Biochemist: The target is a DUF2225 domain-containing protein from Petrotogaceae, possibly a single domain of it: MDDFIKDFVQCPICGNEFTYDKVSSTSIKVSSYDLDLKPEYREINVSLYSLITCPNCLFTFQEKDKQNIVDYVNKNDNFIKITQFLEYIKTIYNSEVDNSFEKSDEFYRDQLFIATEIYSILGQTLEVIKIMIKLSWYYREKNDEEKELGILYYCEKLLEKEYQNFSKEDDFIFALFYLGYINYRFNRKKEAARYLDYLLKDYKNSSNPYLKAAKNLRGELR

The starting design is a 66-residue minibinder: MNMEELFDKLLDKADKETEGMTKEEAIAWVDELSEELGGHNLVMLLYIKIFVSSPEMKRERRRLRQ

Folding the sequences together gives this model.
């Protein structure tokens, strides 16, 4: 069985039709997880294939959003703002767009940067945080702790501002876990413990995988 | 250029814009700019610059250079 499946999409900004590769579900093999649930893949780095980029206009979005992305782009003044941003990026960006299985992790880094702006324009603050956490994972792999921690610092600021406005239980659990994790990374043990203890007390019966991750991280405090 | 090079270039430009500010003034300026930009990623770039210059990060860099 092939490790990659070819699929098709029409860009919601410029109308360009193009193909991209995605990982077959039978080829997803995780060997372990970091404390913040960064997956360590055994063979294929599945994260590389989570973002799709239009080769014509550079519009970049999460593959999981394929069915909804047209609706997102057509809300409010999102289309105009995205078009203005992409026209700016097109004047300066000179790397090839590669949606194939051969894409580089440097191109994935660039997709993450573009996607943070796209999802910020879409008003999807939780998705911005999730994408930025993946960018922090890129810099962890490159041993660039300054960039990694700087990105986590901004994630902390967004989470602090927004998390009490989240309505879904899983979103609130996510926020409490990462607020705990980020405070741990900045050696703020008291504050990290406060977030993790709240999470573990109030959501103890949840099947959410962040509960086990929170227990593991709480054990690292001291 | 790639997106990392653009990011670094924007940080250098923002450093010039905050020249002569205290850390607290630069943070206040970034917070105000973030509100005006609706959370635009330029704010992320400026926060990274301020964090990289912090005394905490200076001590961490010294430790990591071993």
């Amino acid at each position: 069985m092939d490790d990659f499946i070819k699929d098709f999409v029409q860009c919601p900004i410029c109308g360009n039709e193009f193909t991209y590769d995605k990982v077959s579900s039978t080829s997803i093999k995780v060997s372990s997880y970091d404390l913040d649930l960064k997956p360590e893949y055994r063979e294929i780095n599945v994260s590389l294939y989570s973002l799709i980029t239009c080769p014509n206009c550079l519009f970049t979005f999460q593959e999981k959003d394929k069915q909804n992305i047209v609706d997102y782009v057509n809300k409010n003044d999102n289309f105009i703002k995205i078009t203005q941003f992409l026209e700016y990026i097109k004047t300066i960006y000179n790397s090839e767009v590669d949606n194939s299985f051969e894409k580089s992790d440097e191109f994935y880094r660039d997709q993450l940067f573009i996607a943070t702006e796209i999802y910020s324009i879409l008003g999807q603050t939780l998705e911005v945080i999730k994408i930025m956490i993946k960018l922090s994972w890129y810099y962890r792999e490159k041993n660039d702790e300054e960039k990694e921690l700087g990105i986590l610092y901004y994630c902390e600021k967004l989470l602090e501002k927004e998390y009490q406005n989240f309505s879904k239980e899983d979103d609130f659990i996510f926020a409490l876990f990462y607020l705990g994790y980020i405070n741990y990374r900045f050696n703020r043990k008291k504050e990290a413990a406060r977030y993790l203890d709240y999470l573990l007390k109030d959501y103890k019966n949840s099947s959410n995988p962040y509960l086990k991750a929170a227990k593991n991280l709480r054990g690292e405090l001291r | 250029m790639n997106m990392e090079e653009l990011f670094d270039k924007l940080l250098d430009k923002a450093d010039k814009e905050t020249e002569g500010m205290t850390k607290e003034e630069a943070i206040a300026w970034v917070d105000e700019l973030s509100e005006e930009l609706g959370g635009h990623n330029l704010v992320m770039l400026l926060y990274i610059k301020i964090f990289v210059s912090s005394p905490e990060m200076k001590r961490e860099r010294r430790r990591l250079r071993q």

How does it sit on the target?

Structural biologist: Every structure and binding change here is a computational prediction, not an observation. The binder's M1 makes backbone hydrogen bonds with target I92 and N94. On its first helix, M3, L6 and F7 cover a largely hydrophobic target patch including I89, I92 and F113, while E4 and D8 form salt bridges with target R109 and K147, respectively. The third helix rests V43 and M44 against target Y154, and the fourth lays M57, R61 and L64 along target L149, E146 and E145. This design is our initial running best.

Biochemist: For the first step, tell me whether F7E leaves binding better or worse.

Structural biologist: Far worse, by prediction. Binder F7 lies against target F113, and with glutamate there the binder has no reliable placement. Trading an aromatic ring for a charge probably removes a hydrophobic anchor.

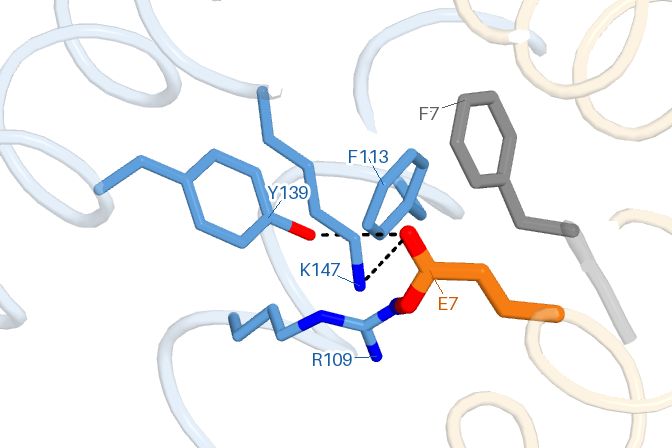
Binder mutation F7E, with the old side chain gray, the new one orange, and target R109, F113, Y139 and K147 blue. Dashes in these pictures mark polar contacts in a single prediction; the discussion ignores those that don't recur across predictions.

Biochemist: Is binding impaired by N41I with M44L?

Structural biologist: Yes, predicted binding is impaired. The binder's loop residue N41 has a backbone hydrogen bond with target E117, and M44 touches target Y154. The variant's pose is too uncertain to describe new contacts, and neither mutation can be blamed alone.

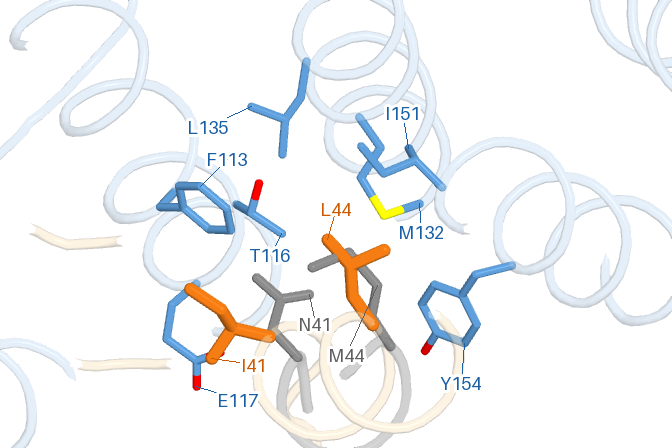
Binder mutations N41I and M44L, with target residues including F113, E117 and Y154.

Biochemist: Does F7N undermine what the running best does well?

Structural biologist: Yes, it severely undermines modelled binding. The ring that meets target F113 is gone, and again no dependable pose emerges. Asparagine is neutral, so charge alone seems unlikely to explain the losses at this position.

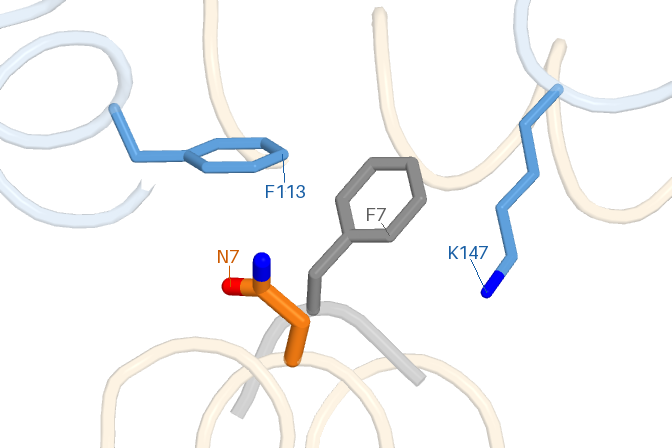
Binder mutation F7N, with target F113 and K147.

Biochemist: Is E4D with F51M tolerated without loss of affinity?

Structural biologist: Yes, and predicted affinity even improves greatly. The shorter D4 keeps the hydrogen bond to target Y139 and still touches target R109, but its salt bridge moves from R109 to target K147. Binder F51 only grazes target Y153, and M51 likewise just brushes target G150. Nearby, binder V43, Y47 and I50 gain packing against target M132, G150 and Y153, respectively. The third helix may be seating better, though I can't divide the credit. Both mutations enter the running best.

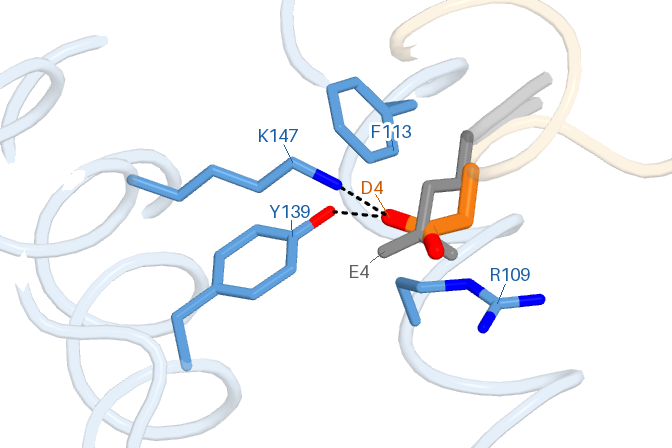
Binder mutation E4D, with target R109, F113, Y139 and K147.

Biochemist: How would you categorise R61L with L64V: affinity-enhancing, reducing or neutral?

Structural biologist: Affinity-reducing, as computed. Binder R61 now has a salt bridge with target E146, which L61 gives up for contact with target L149 and F186. V64 keeps target E145 but exchanges E146 for L149. The hydrophobic contacts may not repay the lost charge pair, although binder S54 and E56 also lose their hydrogen bonds to target Y153.

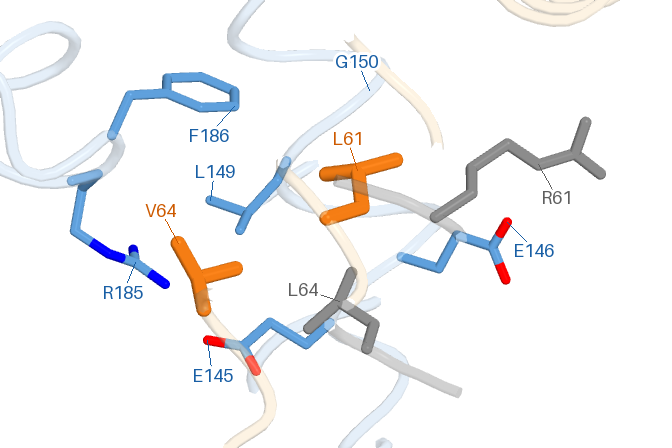
Binder mutations R61L and L64V, with target residues including E145, E146, L149 and F186.

Biochemist: Does E56D bind better or worse than the running best?

Structural biologist: Worse, in the prediction. Like glutamate, D56 packs against target Y153, hydrogen-bonds to it and forms a salt bridge with target R188. The contacts don't explain the loss.

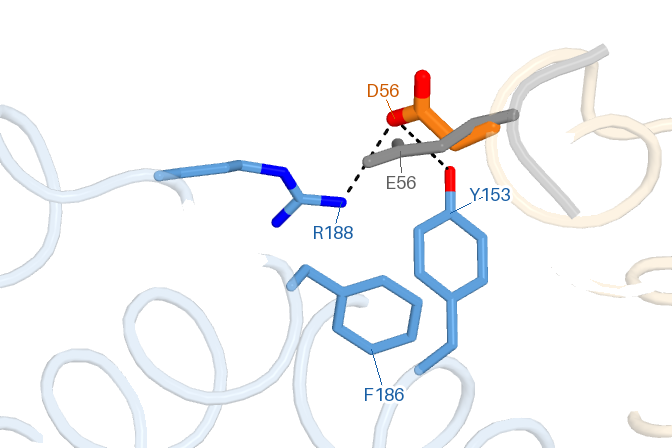
Binder mutation E56D, with target Y153, F186 and R188.

Biochemist: Do D8N and Y47Q together impair binding?

Structural biologist: Yes, a large impairment is predicted. At binder position 8, the salt bridge to target K147 becomes a hydrogen bond. Binder Y47 lies against target K147, G150 and I151 and hydrogen-bonds to the backbone of target E146, whereas Q47 scarcely reaches G150 and I151. Lost packing or lost charge pairing could be responsible; this step doesn't separate them.

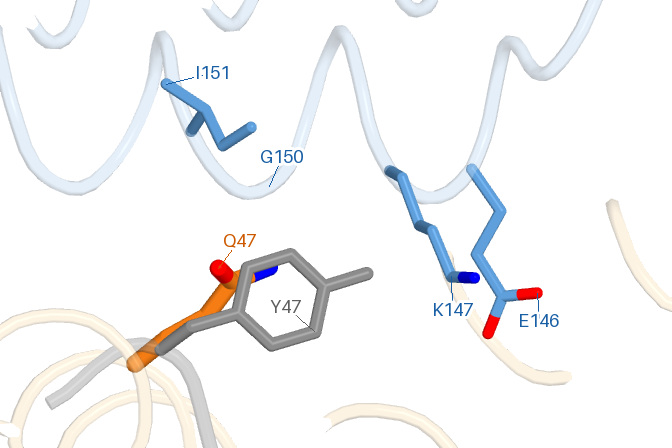
Binder mutation Y47Q, with target E146, K147, G150 and I151.

Biochemist: Does Y47I undermine the running best?

Structural biologist: No, it builds on it, with better predicted binding. Isoleucine gives up tyrosine's hydrogen bond but keeps target I151 and adds target Y154. Binder M57 also gains contact with target L149, while binder V43 leaves target M132. A compact, branched hydrophobic side chain apparently suits this face of the target helix. Y47I joins E4D and F51M in the running best.

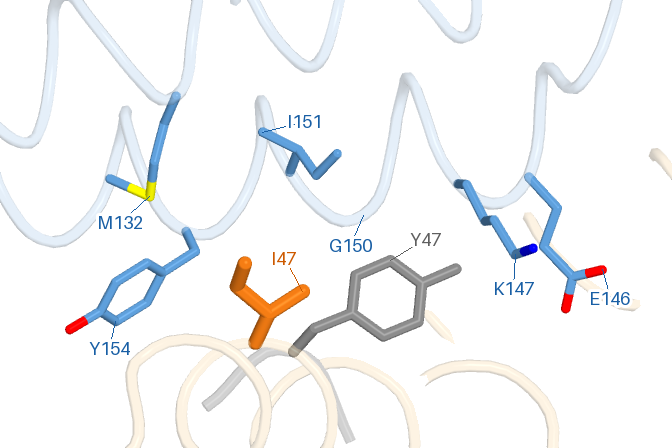
Binder mutation Y47I, with target residues including E146, G150, I151 and Y154.

Biochemist: Can the binder take L46N and I50N without losing affinity?

Structural biologist: Yes, computed affinity is about unchanged. N46 retains leucine's contact with target Y154 and adds a hydrogen bond to it. N50 stays against target Y153 but loses target K157. Tyrosines offer a polar hydroxyl as well as a ring, which may help them accommodate amides. With no gain, the running best stays.

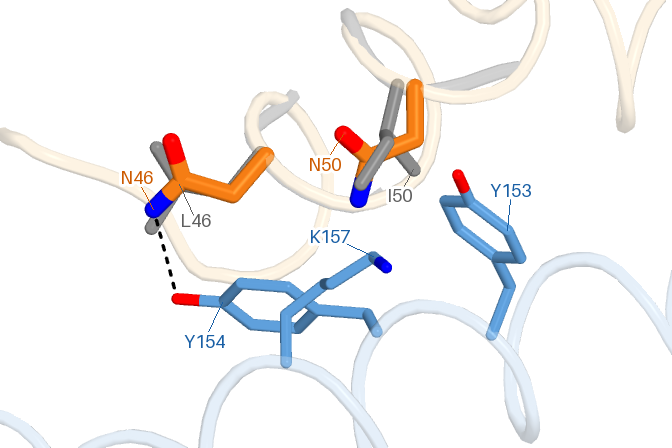
Binder mutations L46N and I50N, with target Y153, Y154 and K157.

Biochemist: Categorise I50L: does it enhance affinity, reduce it or neither?

Structural biologist: It is predicted to be affinity-neutral. Leucine keeps target Y153 and exchanges target K157 for Y154. One hydrophobic arrangement seems as serviceable as the other, and the binder keeps I50.

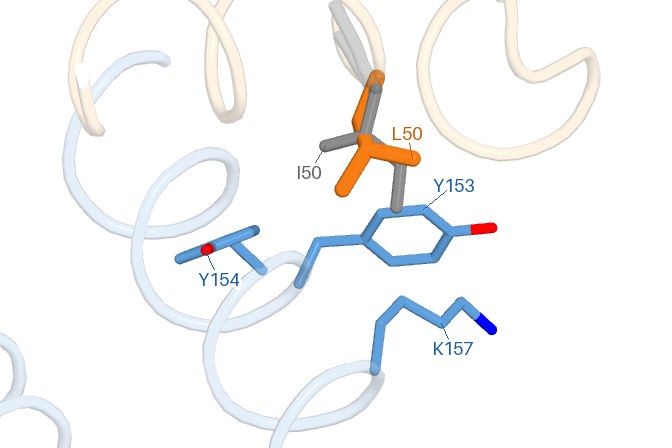
Binder mutation I50L, with target Y153, Y154 and K157.

Biochemist: And D8N combined with I50L, better or worse?

Structural biologist: Neither; modelled binding looks about equal. N8 again replaces the salt bridge to target K147 with a hydrogen bond, and L50 meets target Y153 and Y154. Since I50L alone is neutral, D8N appears to cost little. That points to Y47Q as the likelier cause of the earlier large loss, though the background differs. Neither mutation is carried forward.

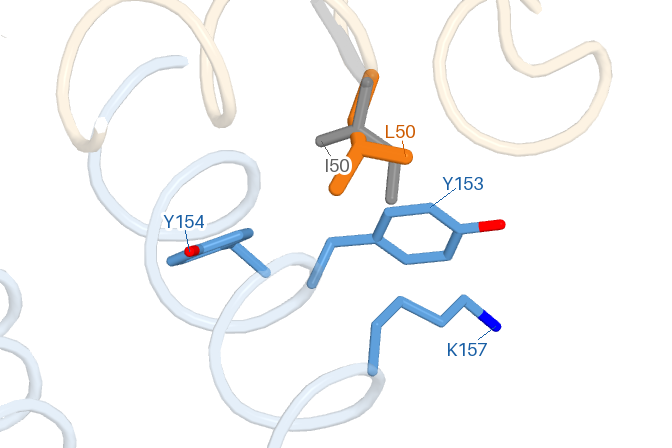
Binder mutation I50L from this pair, with target Y153, Y154 and K157.

Biochemist: Is binding impaired by E56R?

Structural biologist: No, predicted binding is preserved, though not improved. Arginine loses the salt bridge to target R188 and the hydrogen bond to target Y153, and puts two positive charges close together. Yet it packs along target Y153, F186 and R188. Given that the shorter aspartate fares worse with its charge intact, reach may matter more than charge here.

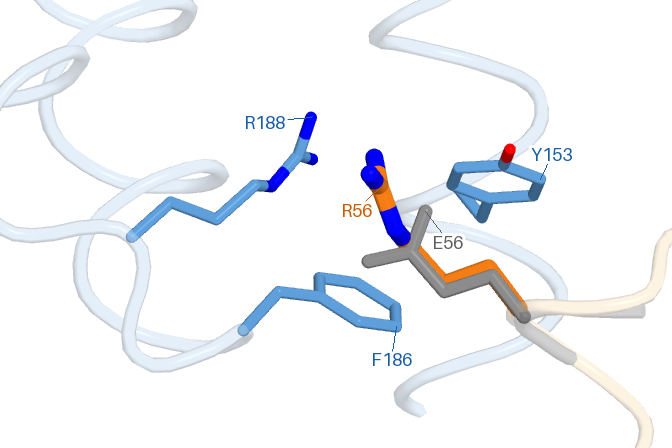
Binder mutation E56R, with target Y153, F186 and R188.

Biochemist: Does R61K undermine what the running best achieves?

Structural biologist: Yes, it weakens expected binding. Lysine still touches target E146 but doesn't form arginine's salt bridge, and binder D15 now sits near that same acidic residue. Positive charge alone seems insufficient; arginine's longer reach and broad guanidinium group probably fit the carboxylate better.

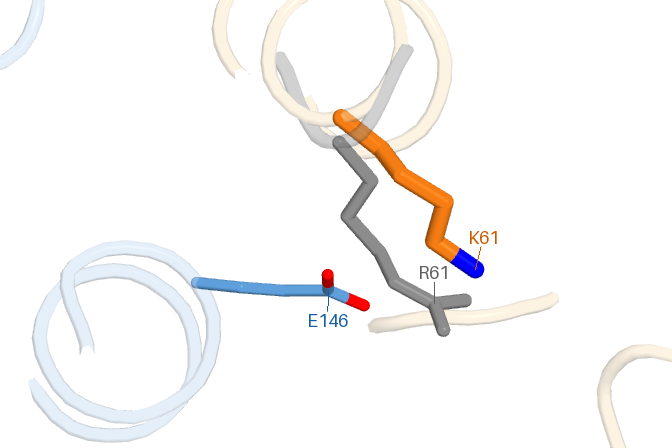
Binder mutation R61K, with target E146.

Biochemist: Is F7R tolerated without loss of affinity?

Structural biologist: No, predicted affinity falls sharply. In the running best, F7 rests against target F113 and K147. Arginine loses F113 and places its positive charge beside K147. Binder I47, M51 and M57 shed contacts too. As with glutamate and asparagine, the likely problem is the missing hydrophobic ring, perhaps compounded here by repulsion.

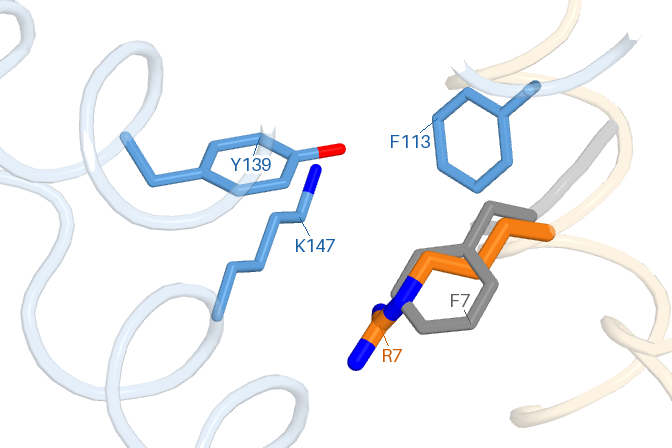
Binder mutation F7R, with target F113, Y139 and K147.

Biochemist: Where does R61N fall: enhancing, reducing or neutral?

Structural biologist: Strongly affinity-reducing, in the model. Asparagine remains in contact with target E146, but the salt bridge is gone, and binder M51 loses its own contact with that glutamate. Being both short and uncharged may explain why asparagine costs more than lysine.

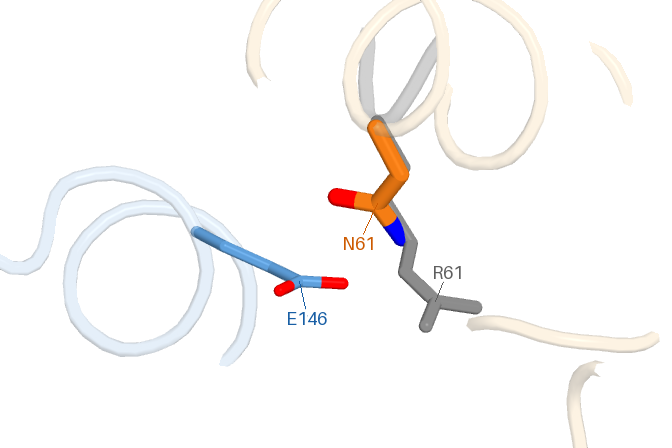
Binder mutation R61N, with target E146.

Biochemist: Tell me whether I50D with P55E binds better or worse than the running best.

Structural biologist: Neither; the two are predicted to bind about equally. D50 keeps isoleucine's contacts with target Y153 and K157 and adds a salt bridge to that lysine. Binder position 55 has no consistent contact with the target as either proline or glutamate. The new charge pair may merely offset losses, such as binder E56's hydrogen bond to target Y153. The running best is unchanged.

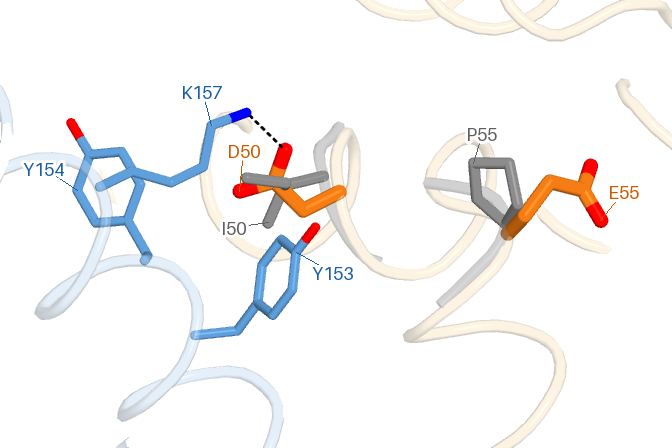
Binder mutations I50D and P55E, with target Y153, Y154 and K157.

Biochemist: Which design ranks best overall?

Structural biologist: The one carrying E4D, Y47I and F51M, which has a confidently modelled interface and is predicted to bind far better than the start: MNMDELFDKLLDKADKETEGMTKEEAIAWVDELSEELGGHNLVMLLIIKIMVSSPEMKRERRRLRQ

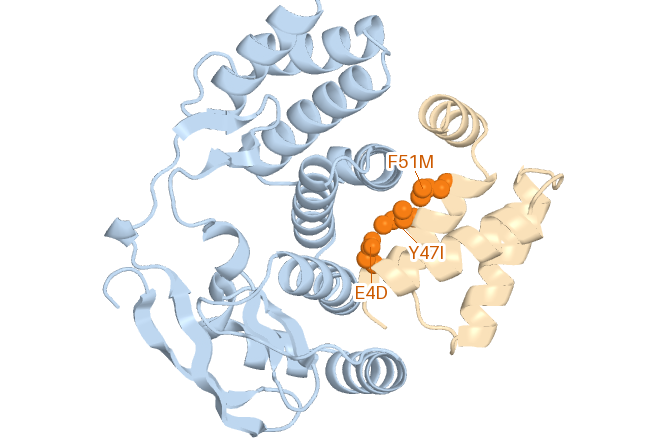
The whole final complex, with the target pale blue, the binder pale orange and the side chains that differ from the start as orange spheres.

Biochemist: So what does this target want from a binder?

Structural biologist: The predictions favor hydrophobic anchors flanked by well-placed charges. The clearest preferences are phenylalanine at binder position 7 against target F113, isoleucine at 47 against target I151 and Y154, and arginine at 61 paired with target E146. They also favor binder D4, which engages target Y139 and K147, together with binder M51, although that evidence covers only the pair. Binder M3 and M57 pack broadly as well, but no step varies them.

There is more freedom at binder position 50, where hydrophobic, polar and acidic side chains all appear in variants that keep pace. Asparagine looks acceptable at 8 and 46 in the combinations tried, and position 56 accepts a long side chain of either charge.

The predictions argue against polar or charged replacements at binder position 7, shortening 56 to aspartate, replacing R61 even with lysine, and probably glutamine at 47. They also suggest judging each salt bridge individually: the one to target E146 from binder R61 appears important, while those from binder D8 and E56 can go with little predicted cost.